Mutating a minibinder against a VRR-NUC domain-containing protein

Target, a VRR-NUC domain-containing protein: MTEAQFQSAIITLATRLGWMHYHTHDSRRSPAGFPDLVLVHPIKRRTIFRELKAMKGRVSAAQVQWLDALASAGQDAGVWRPDMWAAIVKELSQ

Starting binder: LNFSPDLIRLLREVFKMIYLYLNKDARKGAAGEEDNDEEPDTEEGFTQADFDRSFRKFLRAVQQ

This is the structural model for those sequences.
Amino acid sequence: MTEAQFQSAIITLATRLGWMHYHTHDSRRSPAGFPDLVLVHPIKRRTIFRELKAMKGRVSAAQVQWLDALASAGQDAGVWRPDMWAAIVKELSQ
Amino acid sequence: LNFSPDLIRLLREVFKMIYLYLNKDARKGAAGEEDNDEEPDTEEGFTQADFDRSFRKFLRAVQQ
Repeated sequence: MTEAQFQSAIITLATRLGWMHYHTHDSRRSPAGFPDLVLVHPIKRRTIFRELKAMKGRVSAAQVQWLDALASAGQDAGVWRPDMWAAIVKELSQ
Repeated sequence: LNFSPDLIRLLREVFKMIYLYLNKDARKGAAGEEDNDEEPDTEEGFTQADFDRSFRKFLRAVQQ
């Protein structure tokens, strides 16, 4: 499963569950390491930031810095990989 | 949690892609199985019964 396939599956699921989404299309136009995906649920009043990785993908130092900064600012930031699919579905459904 | 039939179909499609990806070692590890018991699935030693059981376990986990 490629990172692109994984992202498409997440966005499709999140949309079905009422999440608004933003995803960077060109990382060259974004600060280095900013998370791939932002999801906002206006009814549940939740905002989450997620770096998406294939199973063998590495998280760069710039990505770690952004995730840590977002977490320190009180945001829900993390990394998703395909083997977390059950947890991802549960998280987006709650 | 109540999932609609359309949502369950989406979850199954994605789960199948992940399941096949994560279970590709089953192709190499199947050497211990005898050849006598079934026409293996068309998908490299994967059977529909094993998939269905795994998918139902997944659904129970996400619906808790």

All structures and binding effects described here are predicted by computation rather than measured in a laboratory.

1. Q: The starting binder is the first template, the best design so far. Its Leu7 (helix 1) grazes target Leu13, Arg16 and Leu17, and its Val62 (helix 2) rests on target Ala86 and Val89. With L7V and V62S, is predicted binding up, down or flat? A: Sharply down, with no reliable pose, so the template stays. Serine may suit that nonpolar patch poorly, but neither mutation is tested alone.

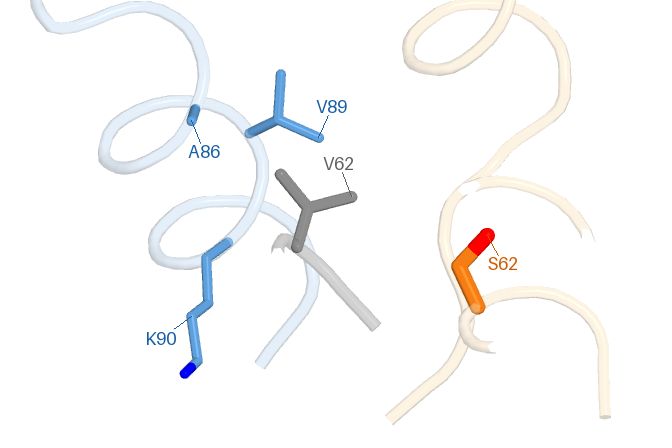
V62S laid onto the earlier pose near target Ala86, Val89 and Lys90, with the old side chain gray, the new one orange and target residues blue. Dashes in these pictures mark polar contacts in a single prediction; the text follows the consensus of the predictions, so the two can differ.

2. Q: Binder Gly29, in helix 1, has no lasting contact with the target. Would you expect G29E to improve, impair or maintain binding? A: It likely impairs binding, by prediction, and is dropped. Glutamate finds no steady partner either, so the contacts do not explain the loss.

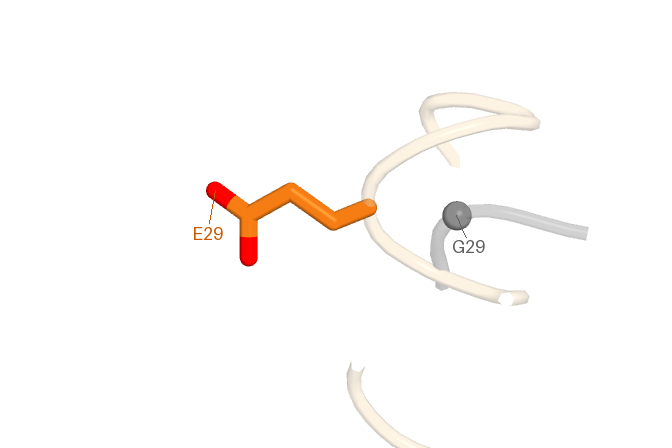
G29E, with the old binder laid onto the new pose and no target residue close enough to draw.

3. Q: Binder Asp25, also in helix 1, lacks a steady target contact. If we swap in D25V, does the modelled binder hold on any differently? A: Yes, far better, and this becomes the template. Val25 settles against target Met55, probably a better neighbor for a nonpolar side chain than a charged one. Binder Tyr21 now meets target Pro82, and binder Tyr21 and Asp41 hydrogen-bond to the backbones of target Met55 and Met1, respectively.

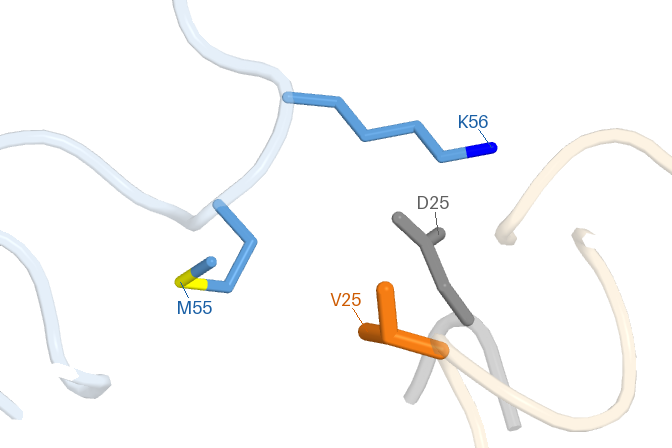
D25V near target Met55 and Lys56, with the old binder laid onto the new pose.

4. Q: Leu1, at the binder's tip, lies against target Ser93. Is L1Q predicted to bind at least as well as the template? A: No, it falls short and is dropped. Gln1 only brushes target Ser93 and Gln94. Binder Leu10 gains contact with target Leu13, but Val25 leaves target Met55, which may account for the decline.

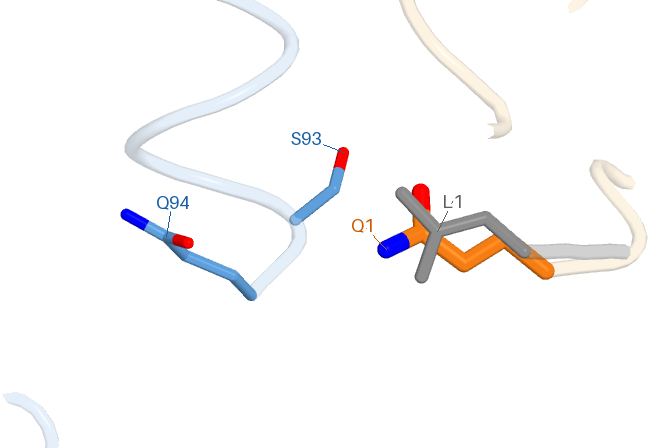
L1Q beside target Ser93 and Gln94.

5. Q: Binder Val14 (helix 1) sits against target Ala9 and Trp85, while binder Ala61 (helix 2) grazes target Lys90. Do V14Q and A61E send predicted binding up or down, or leave it flat? A: Up, and both join the template. Gln14 keeps valine's contacts and hydrogen-bonds to the backbone of target Ala9, while Glu61 meets target Ala86. Packing also grows at target Leu13, Pro82 and Met1. The broader fit may help, but neither mutation can take sole credit.

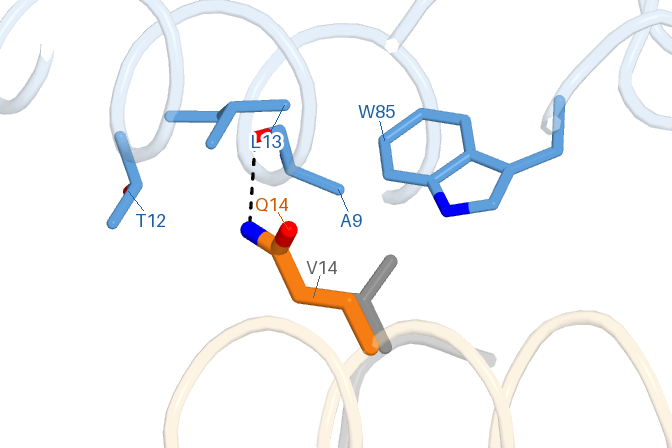
V14Q among target Ala9, Thr12, Leu13 and Trp85.

6. Q: Binder Leu10, in helix 1, contacts target Thr12, Leu13 and Arg16. Is L10F expected to improve, impair or maintain binding? A: It likely impairs it, so leucine stays. Phe10 touches the same residues, but binder Gln14 loses its hydrogen bond, and binder Leu11 and Leu22 leave target Leu13 and Pro82. The bulky ring may shift the helix, outweighing a regained contact between binder Leu1 and target Ser93.

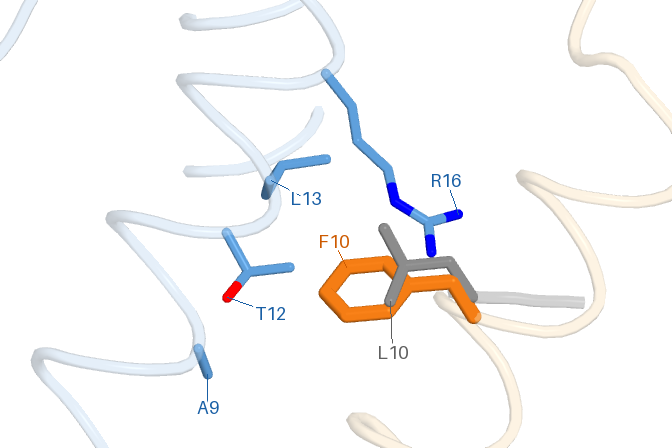
L10F among target Ala9, Thr12, Leu13 and Arg16.

7. Q: Asp35, in a binder loop, leans on target Lys56. Does D35V change the predicted hold? A: Yes, it holds on better and becomes the template. Val35 still contacts that lysine, and binder Asp37 gains a backbone-to-backbone hydrogen bond with target Met1. Giving up an acid beside lysine looks costly, but valine may suit lysine's hydrocarbon stem or help the loop settle.

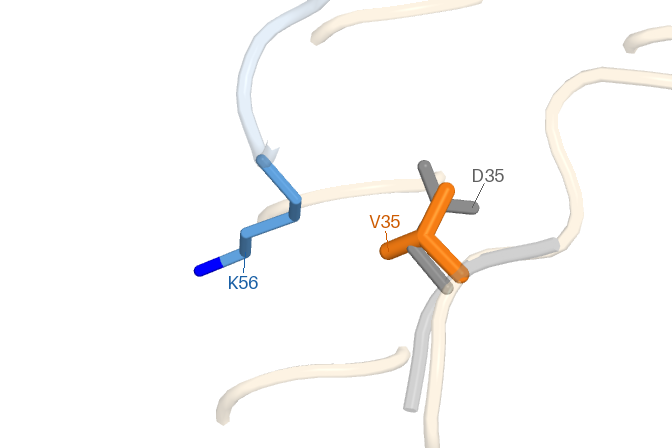
D35V beside target Lys56.

8. Q: In the same binder loop, Glu39 grazes target Met1, while Asp41 packs against it and hydrogen-bonds to its backbone. With the template's predicted binding as the bar, does a design with E39F and D41N clear it? A: No, it falls short, and both are dropped. Phe39 still only grazes Met1, and Asn41 has no steady contact. Losing the aspartate's bond is a plausible cause, though the mutations are not separated.

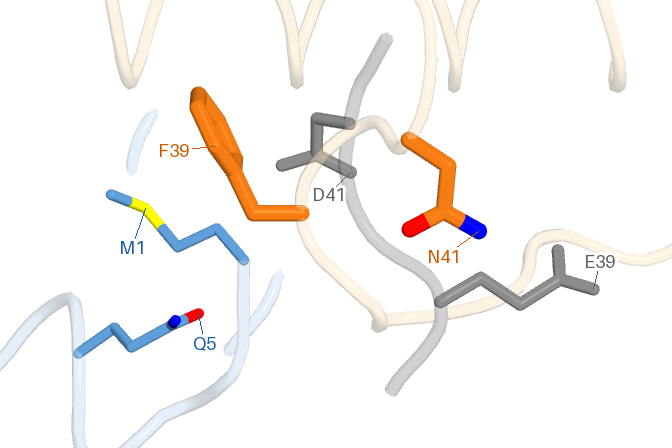
D41N and E39F near target Met1 and Gln5, with the old binder laid onto the new pose.

9. Q: Binder Gln14 touches target Ala9 and Trp85 and bonds to the Ala9 backbone. Up, down or flat: what does Q14T do to predicted binding? A: Flat, so glutamine stays. Thr14 keeps only Trp85, while binder Leu7 and Ile18 pick up target Leu17 and Phe6. The hydrogen bond seems dispensable, perhaps because this packing compensates.

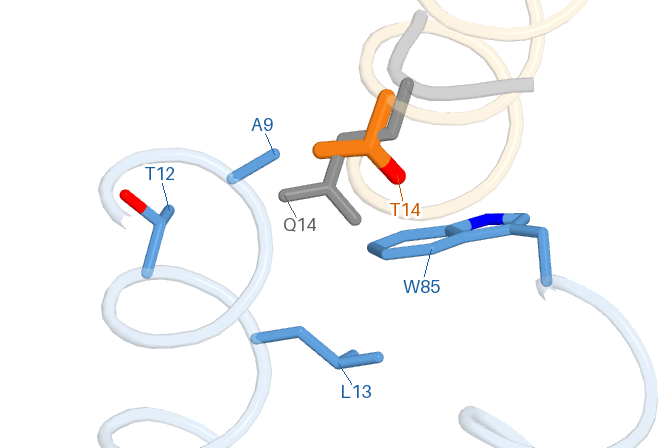
Q14T among target Ala9, Thr12, Leu13 and Trp85.

10. Q: Binder Leu1 now skims target Ser93 and Gln94, and binder Leu10 rests on target Thr12 and Leu13. Are L1A and L10I predicted to improve, impair or maintain binding? A: They likely maintain it, and the template stands. Ala1 has no lasting contact, and Ile10 packs against target Arg16 instead. Isoleucine may fit more easily than phenylalanine because it matches leucine's size.

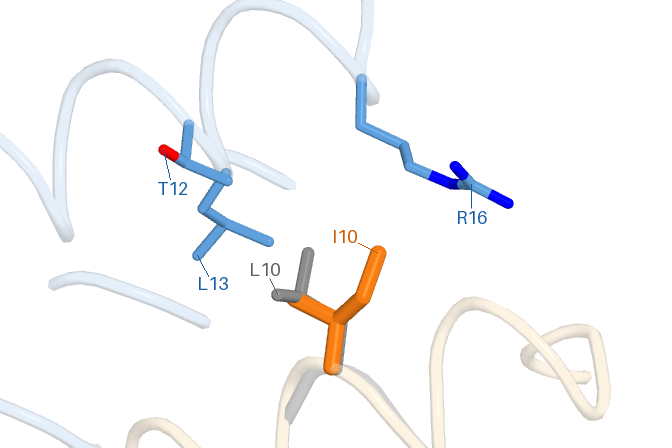
L10I near target Thr12, Leu13 and Arg16.

11. Q: Binder Val35 lies against target Lys56. If we swap in V35W, is the computed hold any different? A: Not really, so valine stays. Trp35 keeps the contact and adds a hydrogen bond from its backbone to that lysine, while binder Leu7 reaches target Leu17. This position appears to accept both small and large nonpolar side chains.

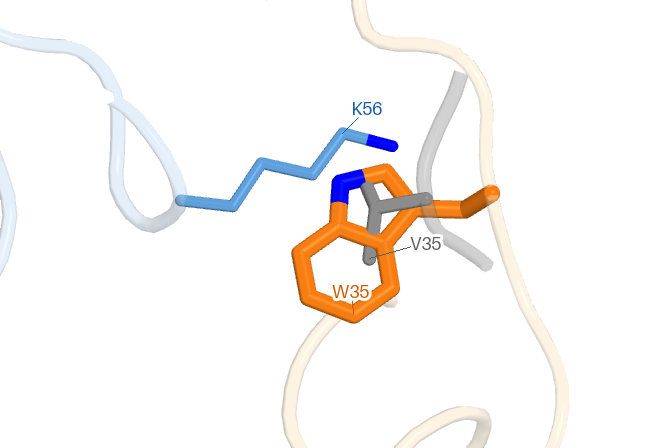
V35W beside target Lys56.

12. Q: Binder Met17 (helix 1) contacts target Met1, and binder Glu61 contacts target Ala86. Is a design with M17E and E61L expected to bind at least as well as the template? A: Yes, it roughly matches the template without replacing it. Glu17 only brushes target Met1, and Leu61 only brushes target Lys90, suggesting that neither original contact is essential.

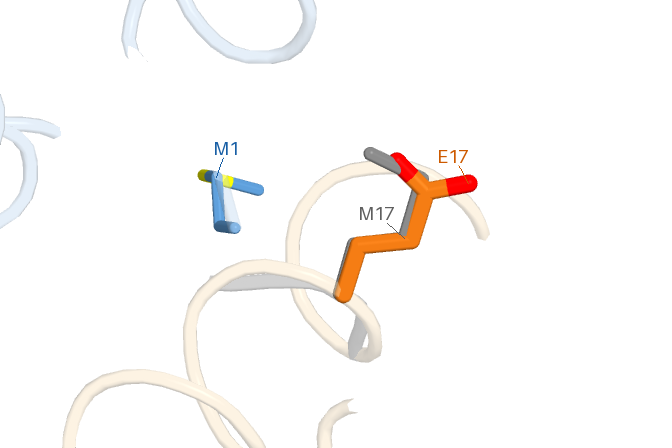
M17E beside target Met1.

13. Q: Binder Leu11, in helix 1, nestles against target Leu13 and Val89. With L11V, is modelled binding up, down or flat? A: Flat, and leucine stays. The shorter Val11 just reaches target Leu13 and loses Val89. A new contact between binder Leu7 and target Leu17 may offset this.

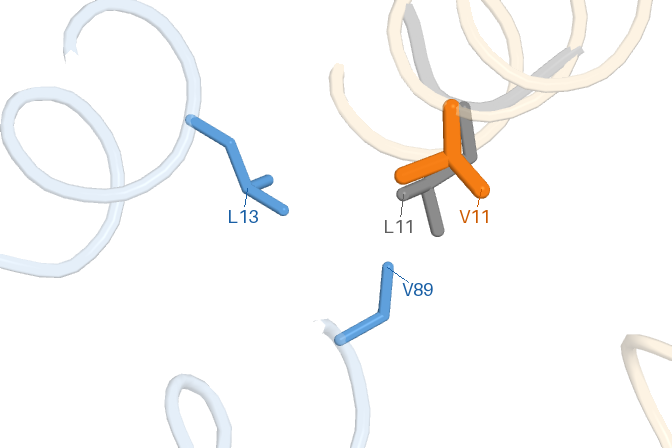
L11V near target Leu13 and Val89.

14. Q: Binder Phe58, in helix 2, covers target Trp85, Ala86 and Val89. Should F58Y improve, impair or maintain predicted binding? A: It likely maintains it, and is not carried forward. Tyr58 keeps those contacts and hydrogen-bonds to Trp85. The shared ring probably does most of the work, since a new hydrogen bond often just replaces one with water.

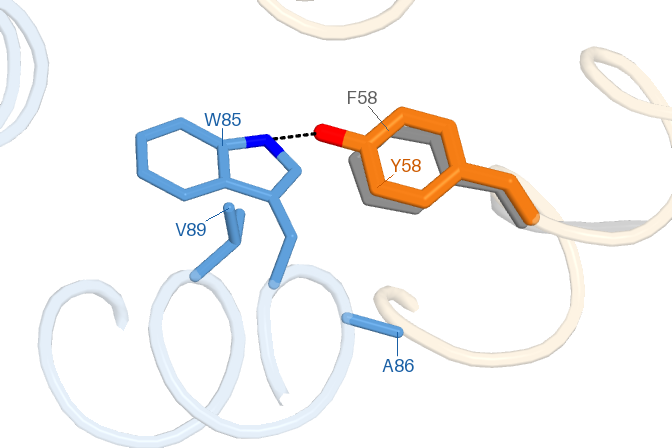
F58Y against target Trp85, Ala86 and Val89.

15. Q: Binder Leu11 contacts target Leu13 and Val89, and the backbone of Gln64, at the binder's end, hydrogen-bonds to target Gln94. Do L11M and Q64D alter the predicted hold? A: Not really, and neither is kept. Met11, flexible and nonpolar, preserves leucine's contacts. Asp64 merely grazes target Lys90, so the terminal bond seems to matter little.

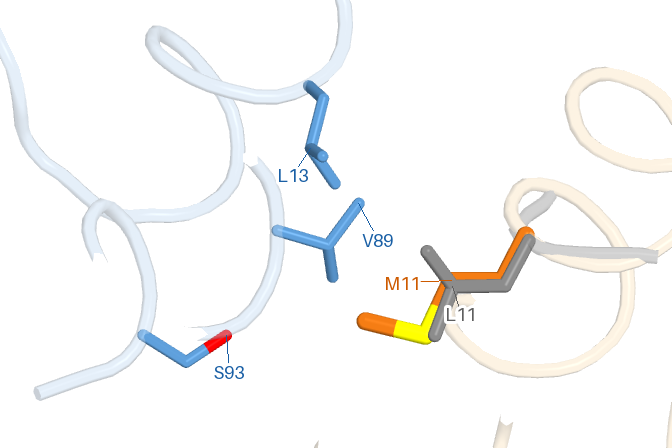
L11M near target Leu13, Val89 and Ser93.

16. Q: Binder Phe15, in helix 1, makes only light contact with target Trp85. Does F15K at least equal the template's predicted binding? A: No, it falls far short and is dropped. No dependable pose emerges. The light contact hardly explains so large a loss, but the ring may support the binder's own nonpolar core, where a charge would be costly.

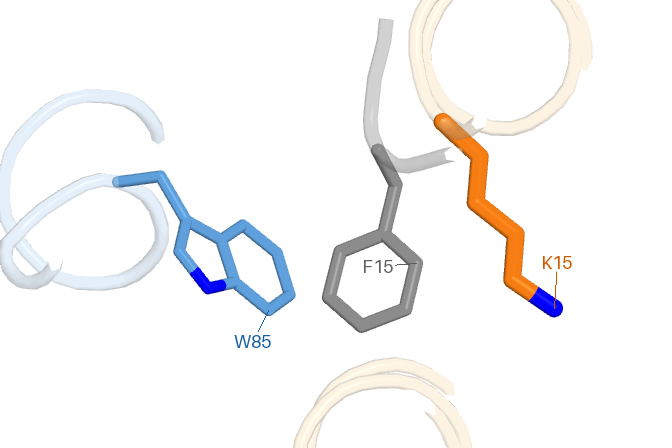
F15K beside target Trp85.

17. Q: Binder Gln64 bonds through its backbone to target Gln94. Is predicted binding up, down or flat with Q64M? A: Flat, so the template stands. The Met64 backbone bonds to target Lys90 instead, suggesting an adaptable chain end whose side chain contributes little.

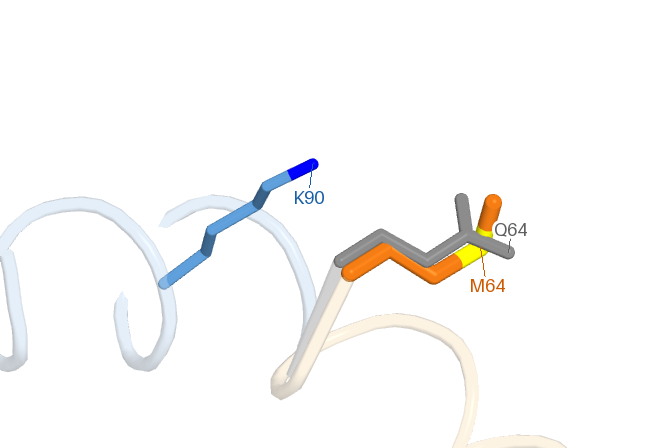
Q64M beside target Lys90.

The best overall is design 7, which carries V14Q, D25V, D35V and A61E. Its interface is modelled with confidence, and it is predicted to bind far better than the start.

Final binder: LNFSPDLIRLLREQFKMIYLYLNKVARKGAAGEEVNDEEPDTEEGFTQADFDRSFRKFLREVQQ

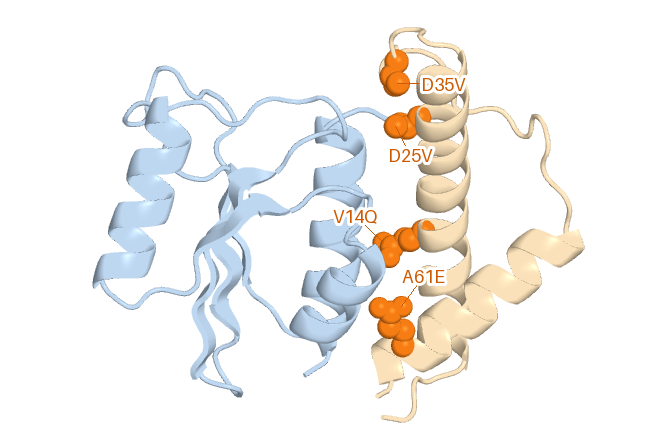
The whole final complex, with the target pale blue, the binder pale orange and side chains that differ from the start as orange spheres.

Against this target, the predictions favor a largely nonpolar binder face. Binder Leu10 and Leu11 cover target Thr12, Leu13 and Val89, while binder Ile18, Phe58 and Val62 surround target Trp85, Ala86 and Val89. Binder Tyr21, Leu22 and Val25 gather at target Met55, with valine at 25 giving the clearest single gain. In the binder's loop, the predictions favor valine or tryptophan at 35 beside target Lys56, and keeping Asp41 bonded to the backbone of target Met1.

Elsewhere on the binder, they accept leucine or isoleucine at 10, leucine, valine or methionine at 11, glutamine or threonine at 14, phenylalanine or tyrosine at 58, and varied residues at 64. They disfavor lysine in place of Phe15, phenylalanine at 10, aspartate at 25 or 35, glutamate at 29, glutamine at 1, and the pairs L7V with V62S and E39F with D41N. An extra hydrogen bond does not by itself ensure better predicted binding.